# Shaping a minibinder for a Stenotrophomonas head-tail connector protein

Our target is the head-tail connector protein from Stenotrophomonas.

Target sequence: MSIPTMMQAKSYLRLIDGDLDAVVILAISAAQAEMDAFIGGDTAALRWPADEDVPGDVTGAALLLLKLHFEESDPERAEQWRAIAQRLLFPYRVASGVKEA

Starting binder sequence: SPSENDTPAERANRRYQMRNMAAAFYDVRQKVRRARERGESEAGGLSPRHVRIVYRPYRIYMDVVREMGYSDEYEEVRREVEARLAEEERRRR

Predicted starting complex, target first:
């Protein structure tokens, strides 16, 4: 299972057919890896194993990272999108030296 | 940080994601190669713009893999995936 799901990603990118499926998979994988590195601890997919368990702001952050990877953007816009995604993910970061209770 | 709780479930999920990335990247590279062999710059394969948007997420993914310390694991998974996909391609002929 991935965050975002393939369906969520394609809907967000407004892709109807399968012509770019491999590219979307690459973008999802990159977004997941970046998100997991930022939040630390258990990966998001293990922390929220069912789609309905995933917080909306986590899905939103993953989609922003996906959009950044999928679309060409200048470095300043890319940093702005990444900053927004990180702000959405911040509440879910594993605190330094503390495991979730 | 991941080493403290690197459970079988975490390892399995990580390897699953690695297989997805490797398979998708292999597929894109094969499409570009076949298009070049046919003399097509963009027809039947990814355009130069699409090739570029593939390399950006791949590079970011590989940077994270390196930072997290699982470059060797990814290389192992990539070789397995590419060998399987190449074999599947030969059998379809």
């Amino acid at each position: 299972m991935s965050i975002p799901t393939m369906m969520q990603a394609k809907s967000y990118l407004r892709l109807i057919d399968g012509d770019l499926d491999a590219v979307v998979i690459l973008a999802i994988s990159a977004a997941q890896a970046e998100m997991d590195a930022f939040i630390g601890g258990d990966t998001a997919a293990l922390r929220w194993p069912a789609d309905e368990d995933v917080p909306g702001d986590v899905t939103g952050a993953a989609l922003l990272l996906l959009k950044l990877h999928f679309e060409e953007s200048d470095p300043e816009r890319a940093e702005q999108w990444r900053a927004i995604a990180q702000r959405l993910l911040f509440p879910y970061r594993v605190a330094s030296g503390v495991k979730e209770a | 940080s991941p080493s403290e709780n690197d459970t079988p479930a975490e390892r399995a999920n990580r390897r699953y994601q690695m297989r997805n990335m490797a398979a998708a990247f292999y597929d894109v590279r094969q499409k570009v190669r076949r298009a070049r062999e046919r003399g097509e710059s963009e027809a039947g394969g990814l355009s130069p713009r699409h090739v570029r948007i593939v390399y950006r997420p791949y590079r970011i993914y590989m940077d994270v893999v390196r930072e997290m310390g699982y470059s060797d694991e990814y290389e192992e998974v990539r070789r397995e995936v590419e060998a399987r996909l190449a074999e599947e391609e030969r059998r379809r002929r």

Every structure and outcome we discuss is computed rather than measured.

## Helix 2 and the target's S29–A37 stretch and E72

Our first mutant is Y61E. On the binder's second helix, Y61 lies against target residues S29, A30 and A33. The mutation is expected to hurt, and no reliable binding pose emerges. A charged side chain is probably a poor cover for these small, uncharged residues. The starting design remains our best so far, the incumbent.

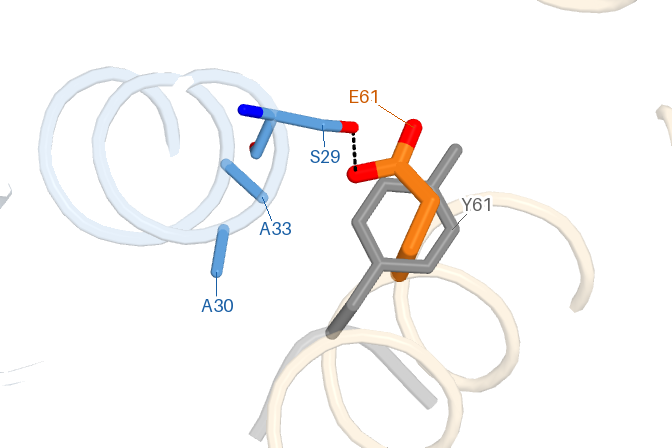
Y61E beside target S29, A30 and A33, with the old side chain gray, the new one orange and target residues blue. These views use one predicted model apiece and draw its polar contacts as dashes; some don't hold up in repeat predictions, and the text doesn't count them.

Next comes R52K, at an arginine that only grazes target E72. This is predicted to be harmless, but no improvement, so we leave it behind. The lysine rests against E72 and forms a salt bridge, while binder D27 loses contact with target A22. The gain and loss may cancel.

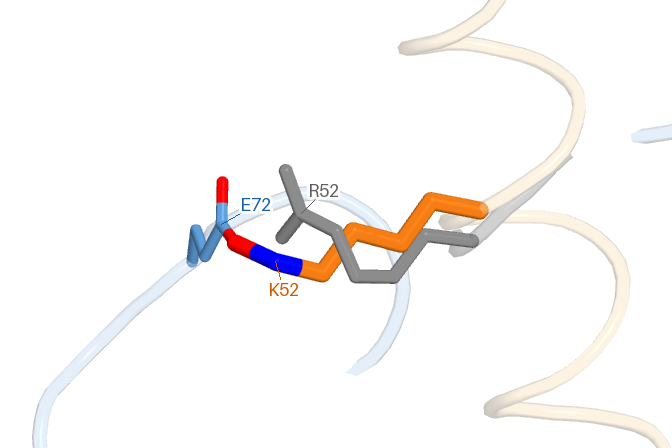
R52K next to target E72.

With Y61L, we return to the tyrosine covering target S29, A30 and A33. Leucine is disfavored by the calculation, which cannot place this binder with confidence. Hydrophobic character alone apparently does not replace the ring.

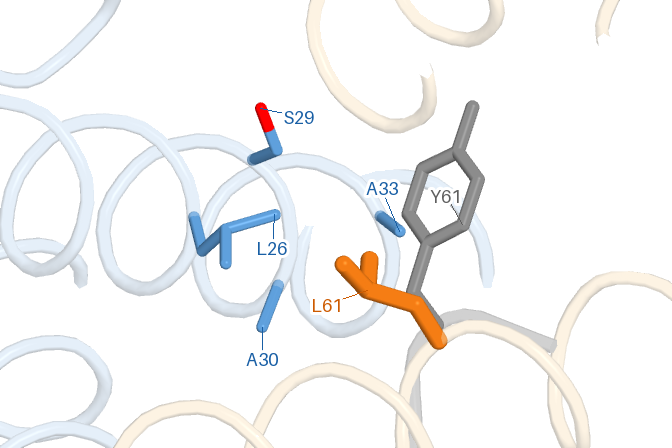
Y61L with target L26, S29, A30 and A33.

Further along, M68V shortens a methionine that brushes target A37. The change is expected to reduce affinity, and the pose becomes uncertain. So light a contact hardly explains this, though valine's weaker preference for helices could contribute.

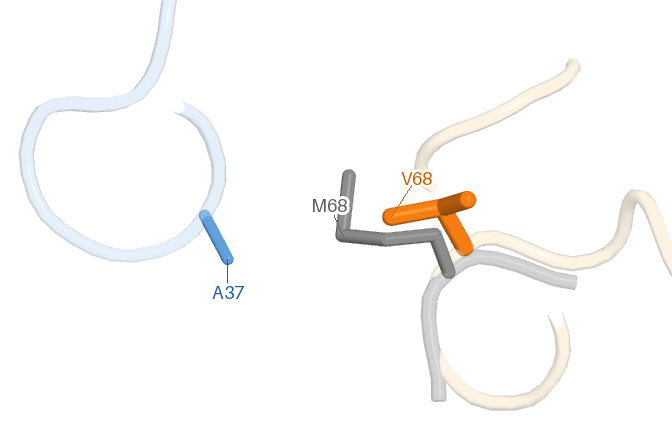
M68V, laid onto the earlier design's pose, near target A37.

## Both helices against the target's helical face

Now we cross to helix 1 for M21V, where the methionine leans on target L26 and S29. This mutation is expected to help, and the mutant becomes the incumbent. Valine only skims those same residues, so perhaps a shorter side chain lets the surrounding surfaces settle together more comfortably.

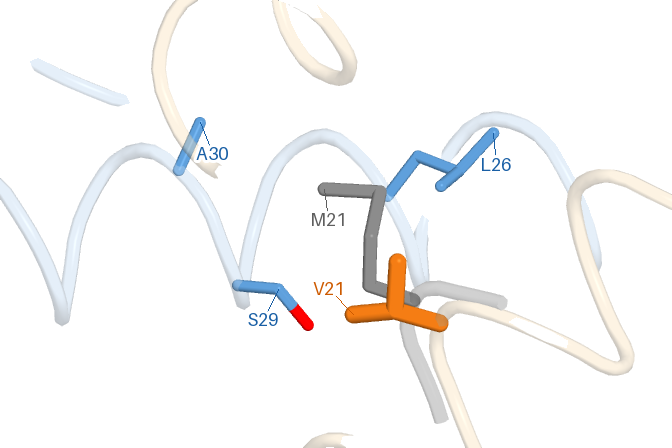
M21V facing target L26, S29 and A30.

One turn away, A24M enlarges an alanine nestled among target A22, I25 and L26. It is predicted to be very harmful, and we keep alanine. With no trustworthy pose to inspect, we can only infer that methionine overfills a place where the helices come close.

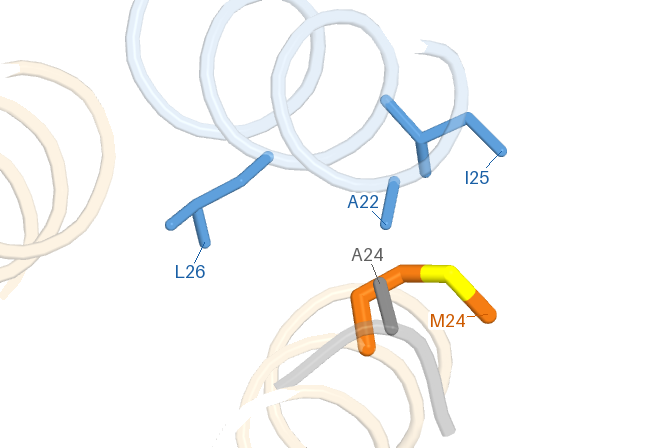
A24M among target A22, I25 and L26.

Back on helix 2, V64L replaces a valine touching target A33. The calculation disfavors it. Leucine still meets A33, but binder I60 loses its contact with target E34. The wider branched tip may disturb neighboring packing without finding a new partner.

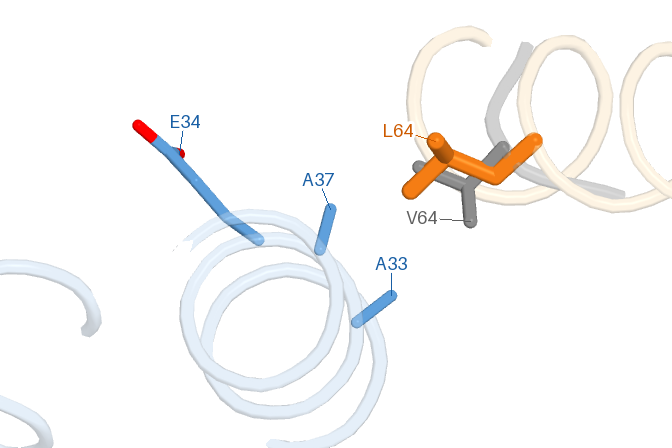
V64L with target A33, E34 and A37.

What about R56W? The binder's arginine sits near another positive charge, target R82. Predicted affinity is essentially unchanged, and the incumbent stays. Tryptophan lies against target H69, and binder E10 gains a hydrogen bond to the backbone of target T43. These contacts do not explain the lack of benefit, though the original repulsion may be mild.

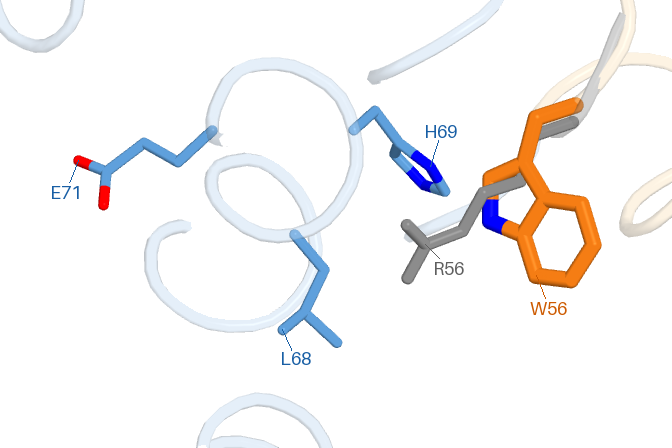
R56W near target L68, H69 and E71.

## The patch around target L26 and S29

Let's revisit position 21 with V21L. The incumbent's valine makes only glancing contact with target L26 and S29. Leucine is expected to reduce affinity sharply, and it yields no dependable pose. Its fork lies farther from the backbone, where it may crowd the target.

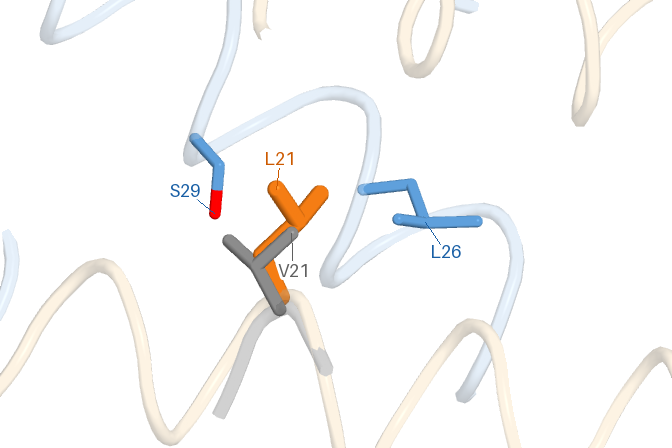
V21L opposite target L26 and S29.

V21I adds just one carbon to that valine at the edge of target L26 and S29. It is strongly disfavored by the calculation, again without a settled pose. Isoleucine branches next to the backbone as valine does, so the extra bulk is the likely trouble.

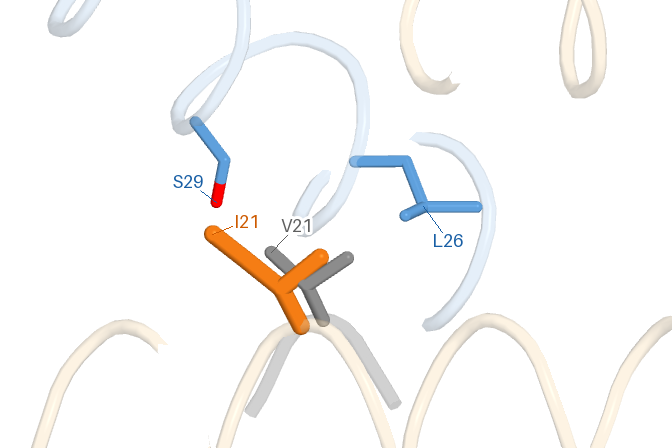
V21I beside target L26 and S29.

V21Y puts an aromatic ring where valine brushes target L26 and S29. This is expected to hurt badly, and the binder cannot be reliably positioned. We keep valine. The series suggests a tight space that flexible methionine can adapt to, but bulky branches and rings cannot.

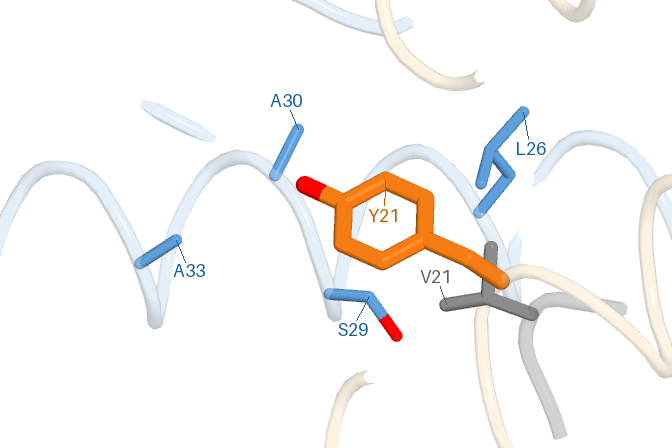
V21Y with target L26, S29, A30 and A33.

On helix 2, Y61M replaces the tyrosine, which in this incumbent contacts target S29 and A33. The mutation is predicted to be harmful and leaves the pose in doubt. Since glutamate, leucine and methionine all fall short, the broad, flat shape of tyrosine probably matters, although its hydroxyl could too.

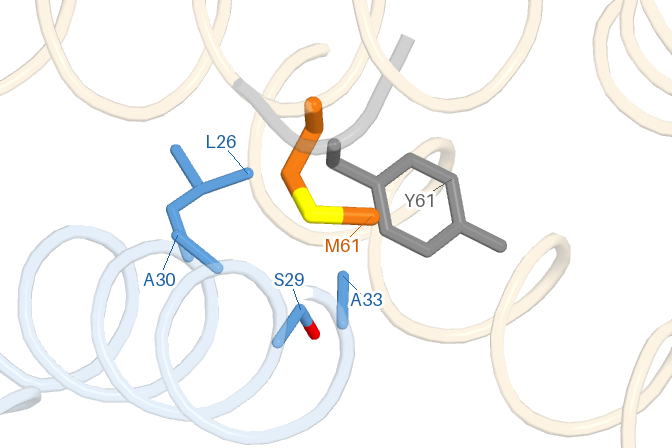
Y61M facing target L26, S29, A30 and A33.

## The binder's N-terminal loop

N5D introduces a negative charge at a loop asparagine with no lasting target contact. It is predicted to be neutral, and we do not carry it forward. Aspartate finds no steady partner either, which presumably explains the indifference.

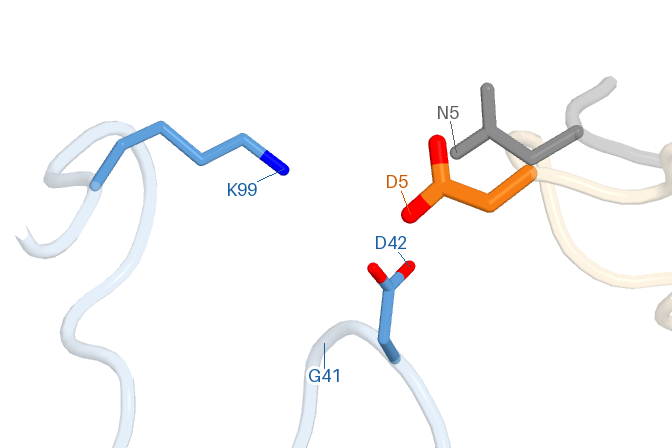
N5D with target G41, D42 and K99.

## The target's A22–L26 surface

Now consider V54A, which trims a helix 2 valine resting on target V23. It is expected to enhance affinity greatly, and it joins M21V in the incumbent. Alanine still touches V23, while binder E10 and R56 gain hydrogen bonds to the backbone of target T43 and H69, respectively. A smaller side chain may let the binder seat better, and alanine also suits a helix better than valine does.

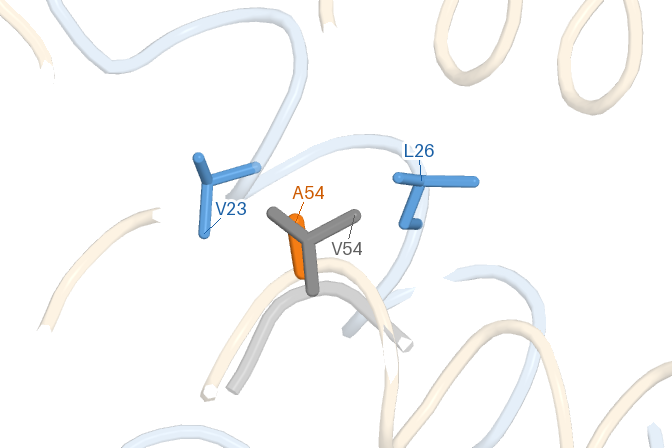
V54A next to target V23 and L26.

On helix 1, A24E changes the alanine surrounded by target A22, I25 and L26. The calculation heavily disfavors this mutant. Glutamate keeps those neighbors, but binder R49 loses its hydrogen bond to the backbone of target F70, and binder I60 parts from target E34. As with methionine, size is a likely problem, here compounded by a charge in nonpolar surroundings.

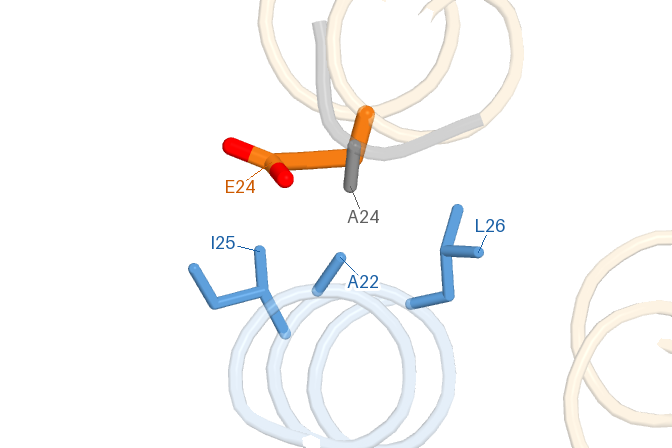
A24E amid target A22, I25 and L26.

## The target's A33–L46 region

E10R reverses a charge on helix 1. The glutamate lies near the likewise negative target D42, hydrogen-bonds to the backbone of target T43 and touches target L46. The swap is expected neither to help nor to hurt, so E10 stays. Arginine keeps L46 and meets D42 in a salt bridge, but gives up the T43 bond. That may be an even trade.

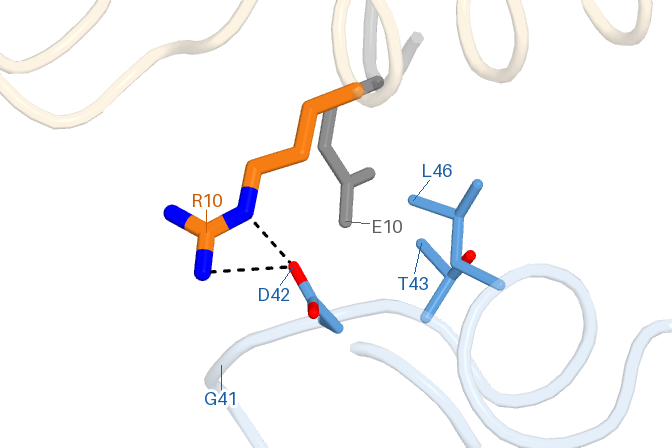
E10R near target G41, D42, T43 and L46.

V64R puts a long, charged side chain in place of the valine on target A33. It is predicted to be helpful, and we keep it. Arginine spans target A33 and A37. Elsewhere, binder E10 loses its bond to target T43, and binder A54 and Y61 lose contact with target V23 and A33, respectively. Arginine's slender stem may reach surface that leucine cannot, though these mixed changes only partly explain the gain.

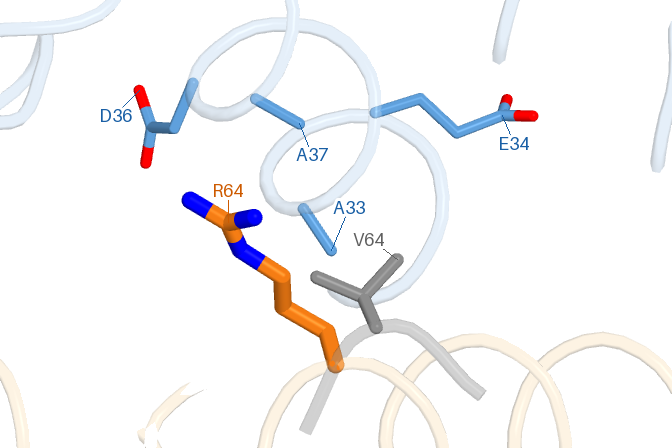
V64R alongside target A33, E34, D36 and A37.

## The interface as a whole

The best design overall is M21V/V54A/V64R, which the calculation strongly favors over the start and places in a confident pose.

Final binder sequence: SPSENDTPAERANRRYQMRNVAAAFYDVRQKVRRARERGESEAGGLSPRHVRIAYRPYRIYMDRVREMGYSDEYEEVRREVEARLAEEERRRR

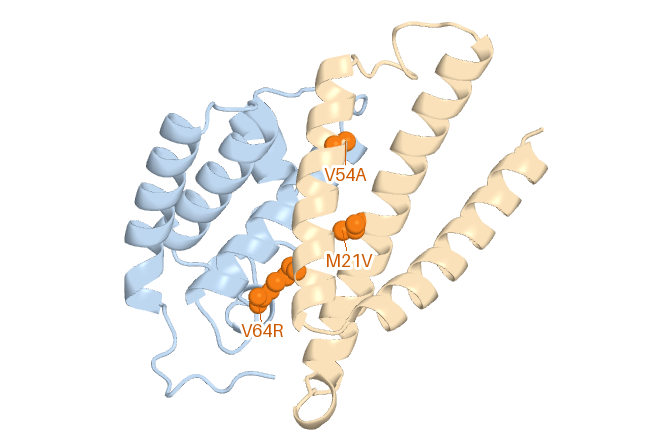
The final complex, with the target pale blue, the binder pale orange and side chains that differ from the start as orange spheres.

So what does this target want? The predictions favor two helices fitted closely to a largely nonpolar surface. Binder A24, F25, P57 and Y58 gather around target L26, binder I53 covers target V23 and F70, and binder H50 and I60 meet target L20 and A30, respectively. Binder R49 and R52 form salt bridges with target E72, while binder E10 and N13 rest on target L46.

Within that frame, the predictions favor small side chains at three binder positions: valine at 21 and alanine at 24 and 54. They also prefer tyrosine at 61 over target S29, a long arginine at 64 across target A33 and A37, and methionine over valine at 68.

They argue against added bulk at binder positions 21 and 24, leucine at 64, and giving up the ring at 61. New salt bridges from positions 10 and 52 leave predicted affinity about the same, which suggests looking first at how well the shapes fit.